# A nanobody against a bacterial IclR-ED domain-containing protein

Target, an IclR-ED domain-containing protein: MISRIGSRAPAYCTAVGKALLSELPTEQVLELLKRIPLEKRTEMTITDPIKLLEELRITKERGYAVDNEEHEEGIKCYAALIRDYGGDVAGAISITGLCREFDRTEELKKPRTTLIKIAAEISRALGYANKERD

Starting nanobody (both chains are numbered sequentially as shown): QVQLQESGGGLVQAGGSLRLSCAASAALSSNFVMGWYRQAPGKERAAAAAASYSGTTLAADSVKGRFTISRDNAKNTVYLQMNSLKPEDTAVYYCAADSGGPYFLAYWGQGTQVTVSS

Structure prediction before any mutation:
């Protein structure tokens, strides 16, 4: 959990952070959530550890993470993971923008779909043979 | 393929107690977290409590101090002790087991009704 030291946005309320957390075994996440306070940043911040665990499960199942104004009011972010040839996380890519623009336009669906496609394409270029799943 | 079977639901008066059980049809590996979700009428399903194989537990803020999750690994069973029940605890309670990580597996039960009368 070194990635949260010095960060302006804790991992539990950012799209990239939640995407990375969703890759940890659930038992490890549960242990982490016992030690780390989930401080409120906005009215949308997930501050209940069990609800964050649920959010991470959903994130893993759908293949991308969402920061729905949780870090900063009015800002929405999507993130997807990039994997290397061994299936390990090699990185993440994200799209950030104003919530009102994401919620009102057809581009919200296109940027999210494009993000997922690009993450998959980069993963294949790194040698990942199995698509977004093990 | 693992199946989860809930039991112990029913009707109880406010202030009362119930104990829910959830048995897995086969042994789950030690990386599975077992837990309870609930869905009240007209509301989204929400996590209530979770327990790791090693005994670490979490509970939703709304039930802390009233609900206690415990787990018997030898019986592949998780329990939810529900004390000081309130009408707002009325919901269908679902058992779940989730491994997370790169080889994600998740199992869900069919649910058991808990009704708390005032």
């Amino acid at each position: 959990m070194i990635s949260r030291i010095g960060s302006r946005a804790p991992a539990y309320c950012t799209a990239v952070g939640k995407a990375l957390l969703s890759e940890l075994p659930t038992e490890q996440v549960l242990e982490l959530l016992k030690r780390i306070p989930l401080e409120k940043r906005t009215e949308m911040t997930i501050t209940d550890p069990i609800k964050l665990l649920e959010e991470l499960r959903i994130t893993k199942e759908r293949g991308y993470a969402v920061d729905n104004e949780e870090h900063e009011e009015g800002i929405k972010c999507y993130a997807a993971l990039i994997r290397d040839y061994g299936g390990d996380v090699a990185g993440a890519i994200s799209i950030t923008g104003l919530c009102r623009e994401f919620d009102r336009t057809e581009e919200l669906k296109k940027p999210r779909t494009t993000l997922i496609k690009i993450a998959a394409e980069i993963s294949r270029a790194l040698g990942y043979a199995n698509k977004e799943r093990d | 393929q693992v199946q989860l079977q809930e039991s112990g639901g029913g009707l109880v008066q406010a202030g009362g107690s119930l104990r829910l059980s959830c048995a897995a049809s086969a042994a789950l590996s030690s990386n599975f977290v077992m837990g309870w979700y609930r869905q009240a009428p007209g509301k989204e399903r929400a996590a209530a409590a979770a327990a790791s194989y090693s005994g670490t537990t979490l509970a939703a803020d709304s039930v802390k101090g009233r609900f206690t999750i415990s787990r018997d690994n030898a019986k592949n069973t998780v329990y939810l002790q529900m004390n000081s029940l309130k009408p707002e605890d009325t919901a269908v309670y679902y058992c779940a087991a989730d491994s997370g990580g790169p080889y994600f597996l998740a199992y869900w039960g069919q649910g058991t009704q808990v009704t708390v009368s005032s």

All structures and outcomes here were predicted by computation, and none was measured in an experiment.

## 1. G101D

The first step placed aspartate at G101 in the binder's CDR3, where the backbone had hydrogen-bonded to the backbone of target L24 and to target K60. Against the starting design, the predicted binding advantage went to the start, and the change was dropped.

D101 only grazed K60. Binder G100 took over the bond to that lysine, but the pairing with L24 disappeared, as did a bond from binder D98 to target T26. Glycine probably allowed a close backbone approach that a side chain hindered.

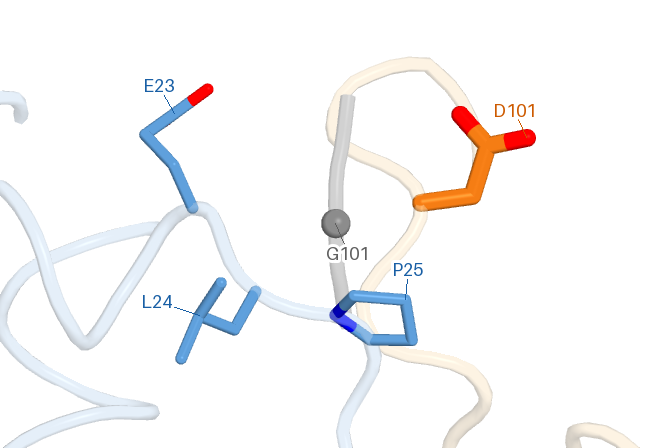
G101D near target E23, L24 and P25, with the old side chain in gray, the new one in orange and target residues in blue. Only one of the repeated predictions is pictured each time, with dashes for its possible hydrogen bonds; the text counts only contacts that most of the models share.

## 2. Y103F

This change removed the hydroxyl from Y103, a CDR3 residue with no lasting target contact. With Y103F in place, the modelled binder appeared to match the starting design. The phenylalanine found no steady partner either, suggesting that the hydroxyl had contributed little. Tyrosine was retained.

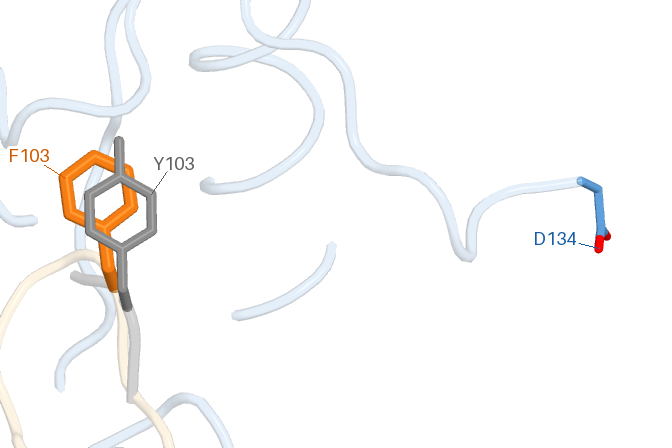
Y103F shown with target D134.

## 3. N31G, P102R and A106E

N31G altered CDR1, while P102R and A106E altered CDR3. N31 had brushed target E27, P102 had brushed target E23 and K60, and A106 had no steady contact. According to the prediction, this variant bound better than the starting design, and it became the best design so far.

R102 lay against target E132, while G31 still only brushed E27 and E106 had no steady partner. Binder S54 gained a hydrogen bond to target E31, and binder G100 a backbone bond to target K60. Binder A47 left target I50, and binder G101 lost its pairing with target L24. An arginine beside an acidic residue may have helped, but no single change could be credited.

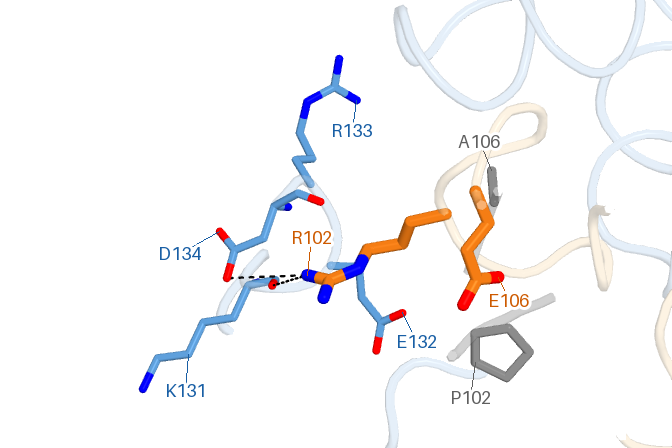
P102R and A106E with target K131, E132, R133 and D134, the old binder laid onto the new pose.

## 4. G31A, L58A and L105I

This step combined G31A in CDR1, L58A in CDR2 and L105I in CDR3. G31 had grazed target E27, and L105 had rested on target R57. L58 had spanned two target helices, touching L30, L33 and K34 on one and P49 and I50 on the other. The variant was predicted to be a far worse binder than the best design so far and was discarded.

A31 and I105 kept their predecessors' contacts, but A58 reached only P49 and I50. Binder T56 lost its packing on target E31, and backbone bonds from binder T57 to target K34 and binder G100 to target K60 vanished. Shortening the leucine on this largely hydrophobic patch was the likeliest cause, although it was not tested alone.

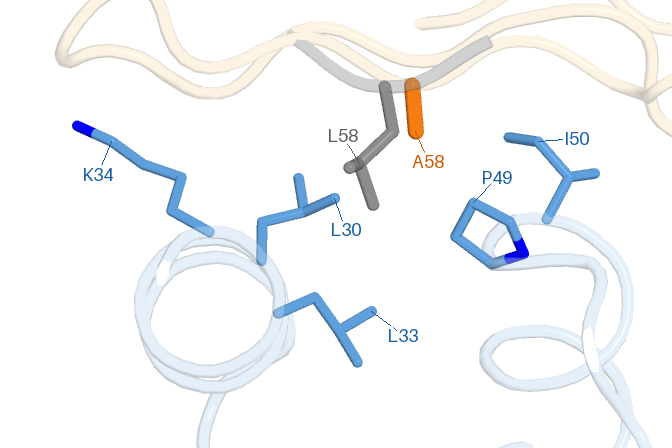
L58A with target L30, L33, K34, P49 and I50.

## 5. T56R

Arginine replaced T56 in CDR2, which had packed against target L30, E31 and K34 and hydrogen-bonded to E31. Compared with the best design so far, T56R was at a large disadvantage in predicted binding, so threonine stayed.

R56 touched only K34 and formed no salt bridge with E31. Binder Y37 and S54 lost hydrogen bonds to target E54 and E31, respectively, and new contacts at binder A47 and G101 evidently did not compensate. The site seemed to suit a compact residue offering both a hydroxyl and a small nonpolar surface.

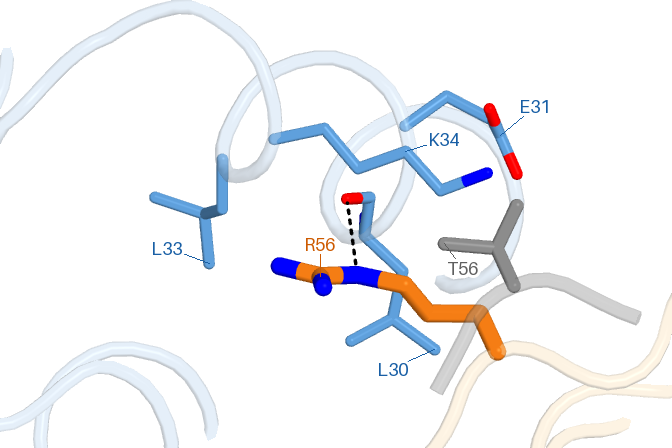
T56R with target L30, E31, L33 and K34.

## 6. G101R

Binder G101, whose backbone at this stage bonded only to target K60, was changed to arginine. With G101R in place, the binder appeared in the model to equal the best design so far, and the change was not adopted.

R101 made only glancing contact with K60. Unlike the aspartate in step 1, it had no pairing with target L24 to disrupt, which may explain why it was tolerated.

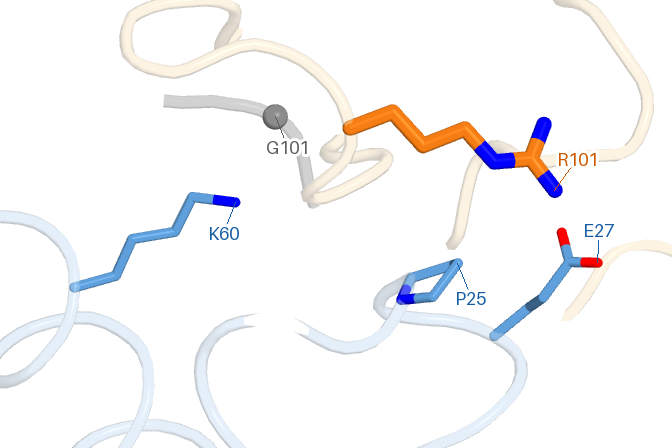
G101R with target P25, E27 and K60.

## 7. D98F

D98 in CDR3, which had hydrogen-bonded to target T26, became phenylalanine. According to the prediction, the D98F variant bound the target better than the best design so far, and it was carried forward.

The ring settled against target L53 and R57. Binder G31 now supplied a backbone bond to T26, binder S52 bonded to target E27, and binder A47 moved from target E54 to I50. Binder V33 lost contact with target E27 and L30. Covering a leucine and the long arginine side chain was probably worth more than the aspartate's hydrogen bond.

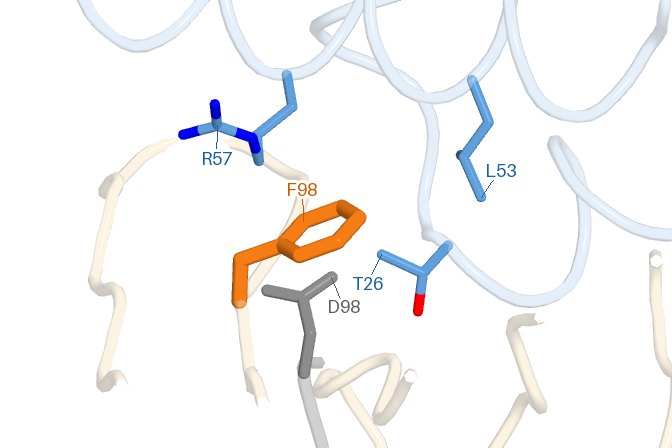
D98F with target T26, L53 and R57.

## 8. G100L

Leucine replaced G100 in CDR3, which had only skimmed target L24 and T26. The G100L variant was computed to be a better binder than the best design so far and took its place.

L100 packed against target V29, L56 and K60, and its backbone bonded to T26. Next door, binder G101 paired with the backbones of target S22 and L24. Binder V33 regained target L30 as binder L58 lost it. The leucine apparently filled a hydrophobic space between the helices and steadied the loop against the target.

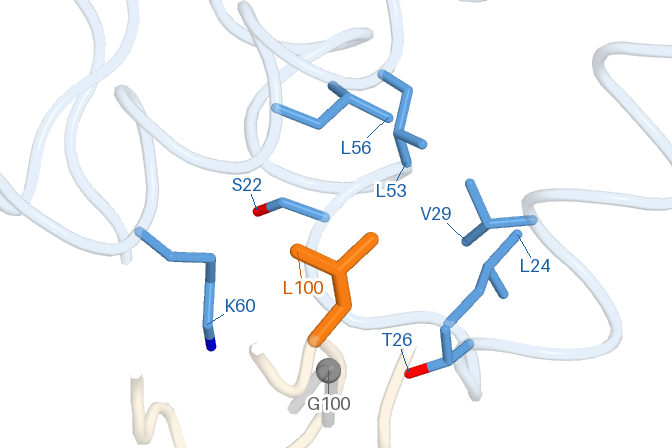
G100L with target S22, L24, T26, V29, L53, L56 and K60.

## 9. Y53H, T56H and G101S

Y53H and T56H in CDR2 accompanied G101S in CDR3. The backbone of Y53 had bonded to target E27, while T56 had packed on target L30 and E31 and bonded to E31. G101 had made backbone bonds to target S22, L24 and K60. Set against the best design so far, this variant lost the advantage in predicted binding, and none of its changes was kept.

H53 preserved the bond to E27. H56 kept the packing but not the hydrogen bond, and S101 held only K60. Binder T57 and L58 also let go of target K34. The losses at 56 and 101 were both plausible causes and could not be separated.

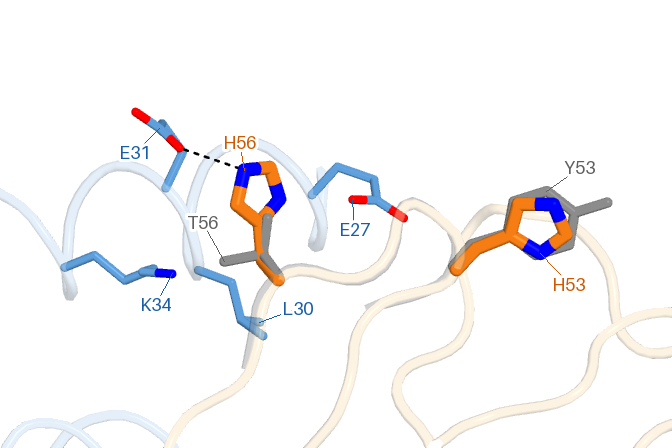
T56H and Y53H with target E27, L30, E31 and K34.

## 10. G101I

This step changed binder G101 alone, putting isoleucine where the backbone had bonded to target S22, L24 and K60. With G101I in place, the modelled binder fell far short of the best design so far, and glycine was retained.

I101 touched target P25 but made none of those bonds, although binder L100 picked up K60. A branched side chain probably prevented the loop from lying close against the target backbone.

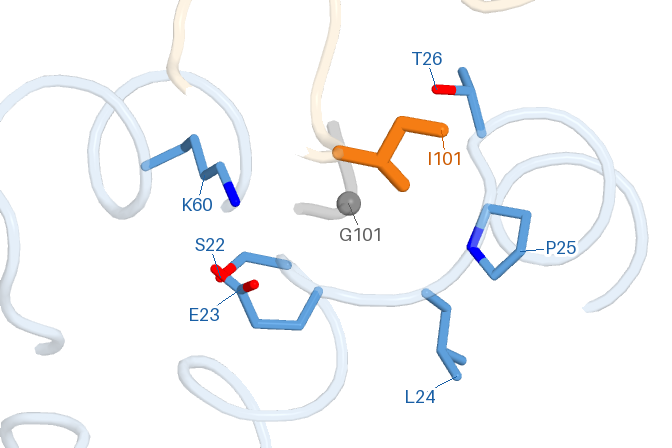
G101I with target S22, E23, L24, P25, T26 and K60.

## 11. S52V

Valine replaced S52 in CDR2, which had hydrogen-bonded to target E27 and touched target L30. According to the prediction, the S52V variant bound worse than the best design so far, so it was set aside.

V52 packed against both residues but had no hydroxyl to offer the glutamate. Binder V33, L58 and D61 also lost contacts with target L30, K34 and D48, respectively. A small hydrogen-bond donor seemed more useful here than extra hydrophobic bulk.

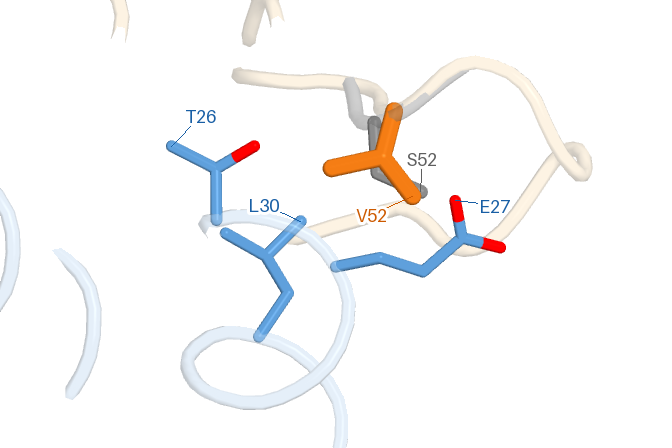
S52V with target T26, E27 and L30.

## 12. F98E

Binder F98, whose ring had covered target L53 and R57, became glutamate. The F98E variant was predicted to be a much worse binder than the best design so far, and phenylalanine stayed.

E98 formed a salt bridge with R57 but no longer reached L53. Binder S52 and Y53 lost hydrogen bonds to target E27, and binder Y37 lost its bond to target E54, though a few contacts formed elsewhere. Together with step 7, this suggested that nonpolar packing mattered more here than complementary charge.

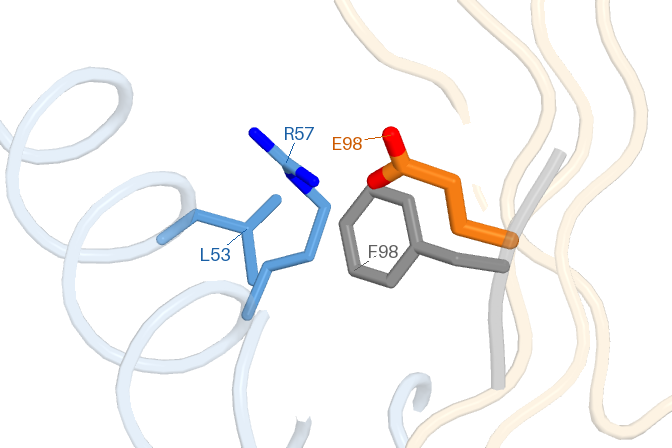
F98E with target L53 and R57.

## 13. Y103T

Binder Y103, still without a steady target contact, was shortened to threonine. For predicted binding, Y103T against the best design so far was a tie, and the change was not kept. T103 also had no regular partner, so the aromatic ring seemed dispensable.

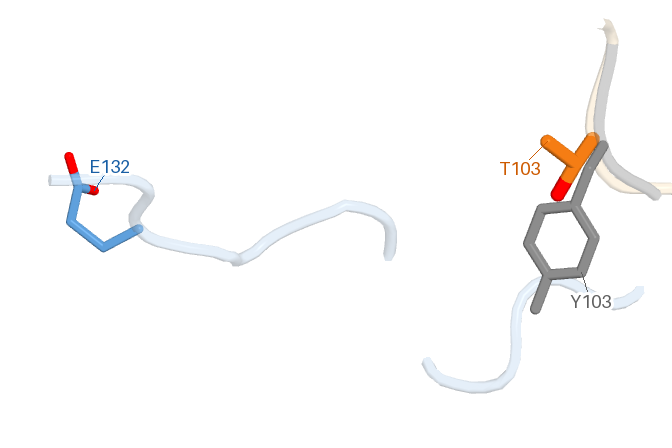
Y103T shown with target E132.

## 14. G101L

Leucine was placed at binder G101, whose backbone had bonded to target S22, L24 and K60. With G101L in place, the binder was predicted to underperform the best design so far by a wide margin, and it was discarded.

L101 merely brushed K60. Binder Y53 and S54 lost their backbone bonds to target E27, while binder D61 gained packing on target D48. As with isoleucine, the bulk probably displaced the loop, and here the disturbance seemed to reach CDR2.

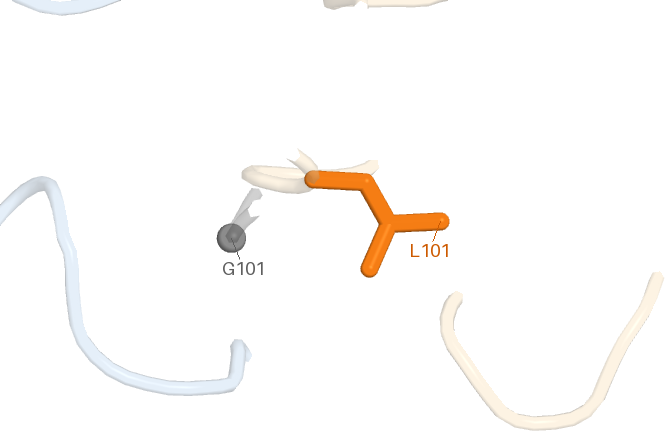
G101L with the old binder laid onto the new pose and no target residue close enough to be drawn.

## 15. Y103D

This change put a negative charge at binder Y103, which had remained clear of lasting target contact. According to the prediction, the Y103D variant bound about as well as the best design so far, and tyrosine was left in place. D103 made no steady contact either, consistent with a position outside the interface.

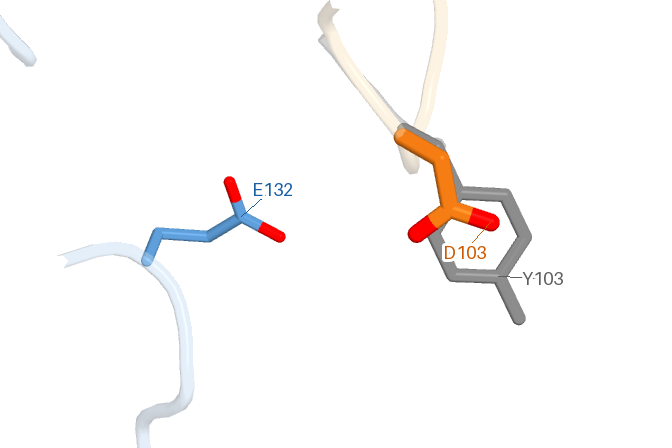
Y103D shown with target E132.

## The best design and what the target favored

The best design overall came from step 8 and carried N31G, D98F, G100L, P102R and A106E. It was predicted to bind far better than the start, with a confidently modelled interface.

Final nanobody: QVQLQESGGGLVQAGGSLRLSCAASAALSSGFVMGWYRQAPGKERAAAAAASYSGTTLAADSVKGRFTISRDNAKNTVYLQMNSLKPEDTAVYYCAAFSLGRYFLEYWGQGTQVTVSS

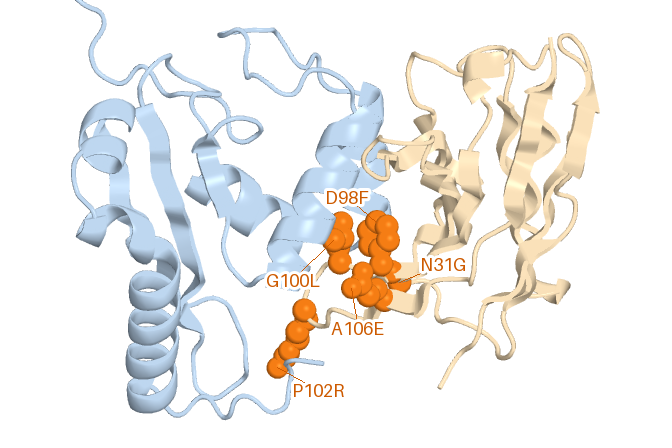
The whole final complex, with the target in pale blue, the binder in pale orange and the side chains that differ from the start as orange spheres.

The predictions favored hydrophobic side chains along the target helices spanning T26 to K34 and P49 to E61. Binder F98 covered target L53 and R57, and binder L100 lay against target V29, L56 and K60. Binder L58 bridged target L33, K34, P49, I50 and L53, though its importance was inferred from a combined step.

Beside the target's acidic E27 and E31, the predictions favored small hydroxyl-bearing residues, namely binder S52 and T56. At binder position 101 they favored glycine, whose backbone paired with target S22 and L24. Arginine was tolerated there only in a design lacking that pairing.

In the final model, binder R102 and E106 formed salt bridges with target D88 and R57, respectively, but neither change was tested alone. Binder position 103 accepted aromatic, polar and acidic residues alike. The binder changes to avoid, on these predictions, were an acidic residue at 98, valine at 52, arginine at 56, probably a shortened side chain at 58, and any side chain at 101 that broke the backbone pairing.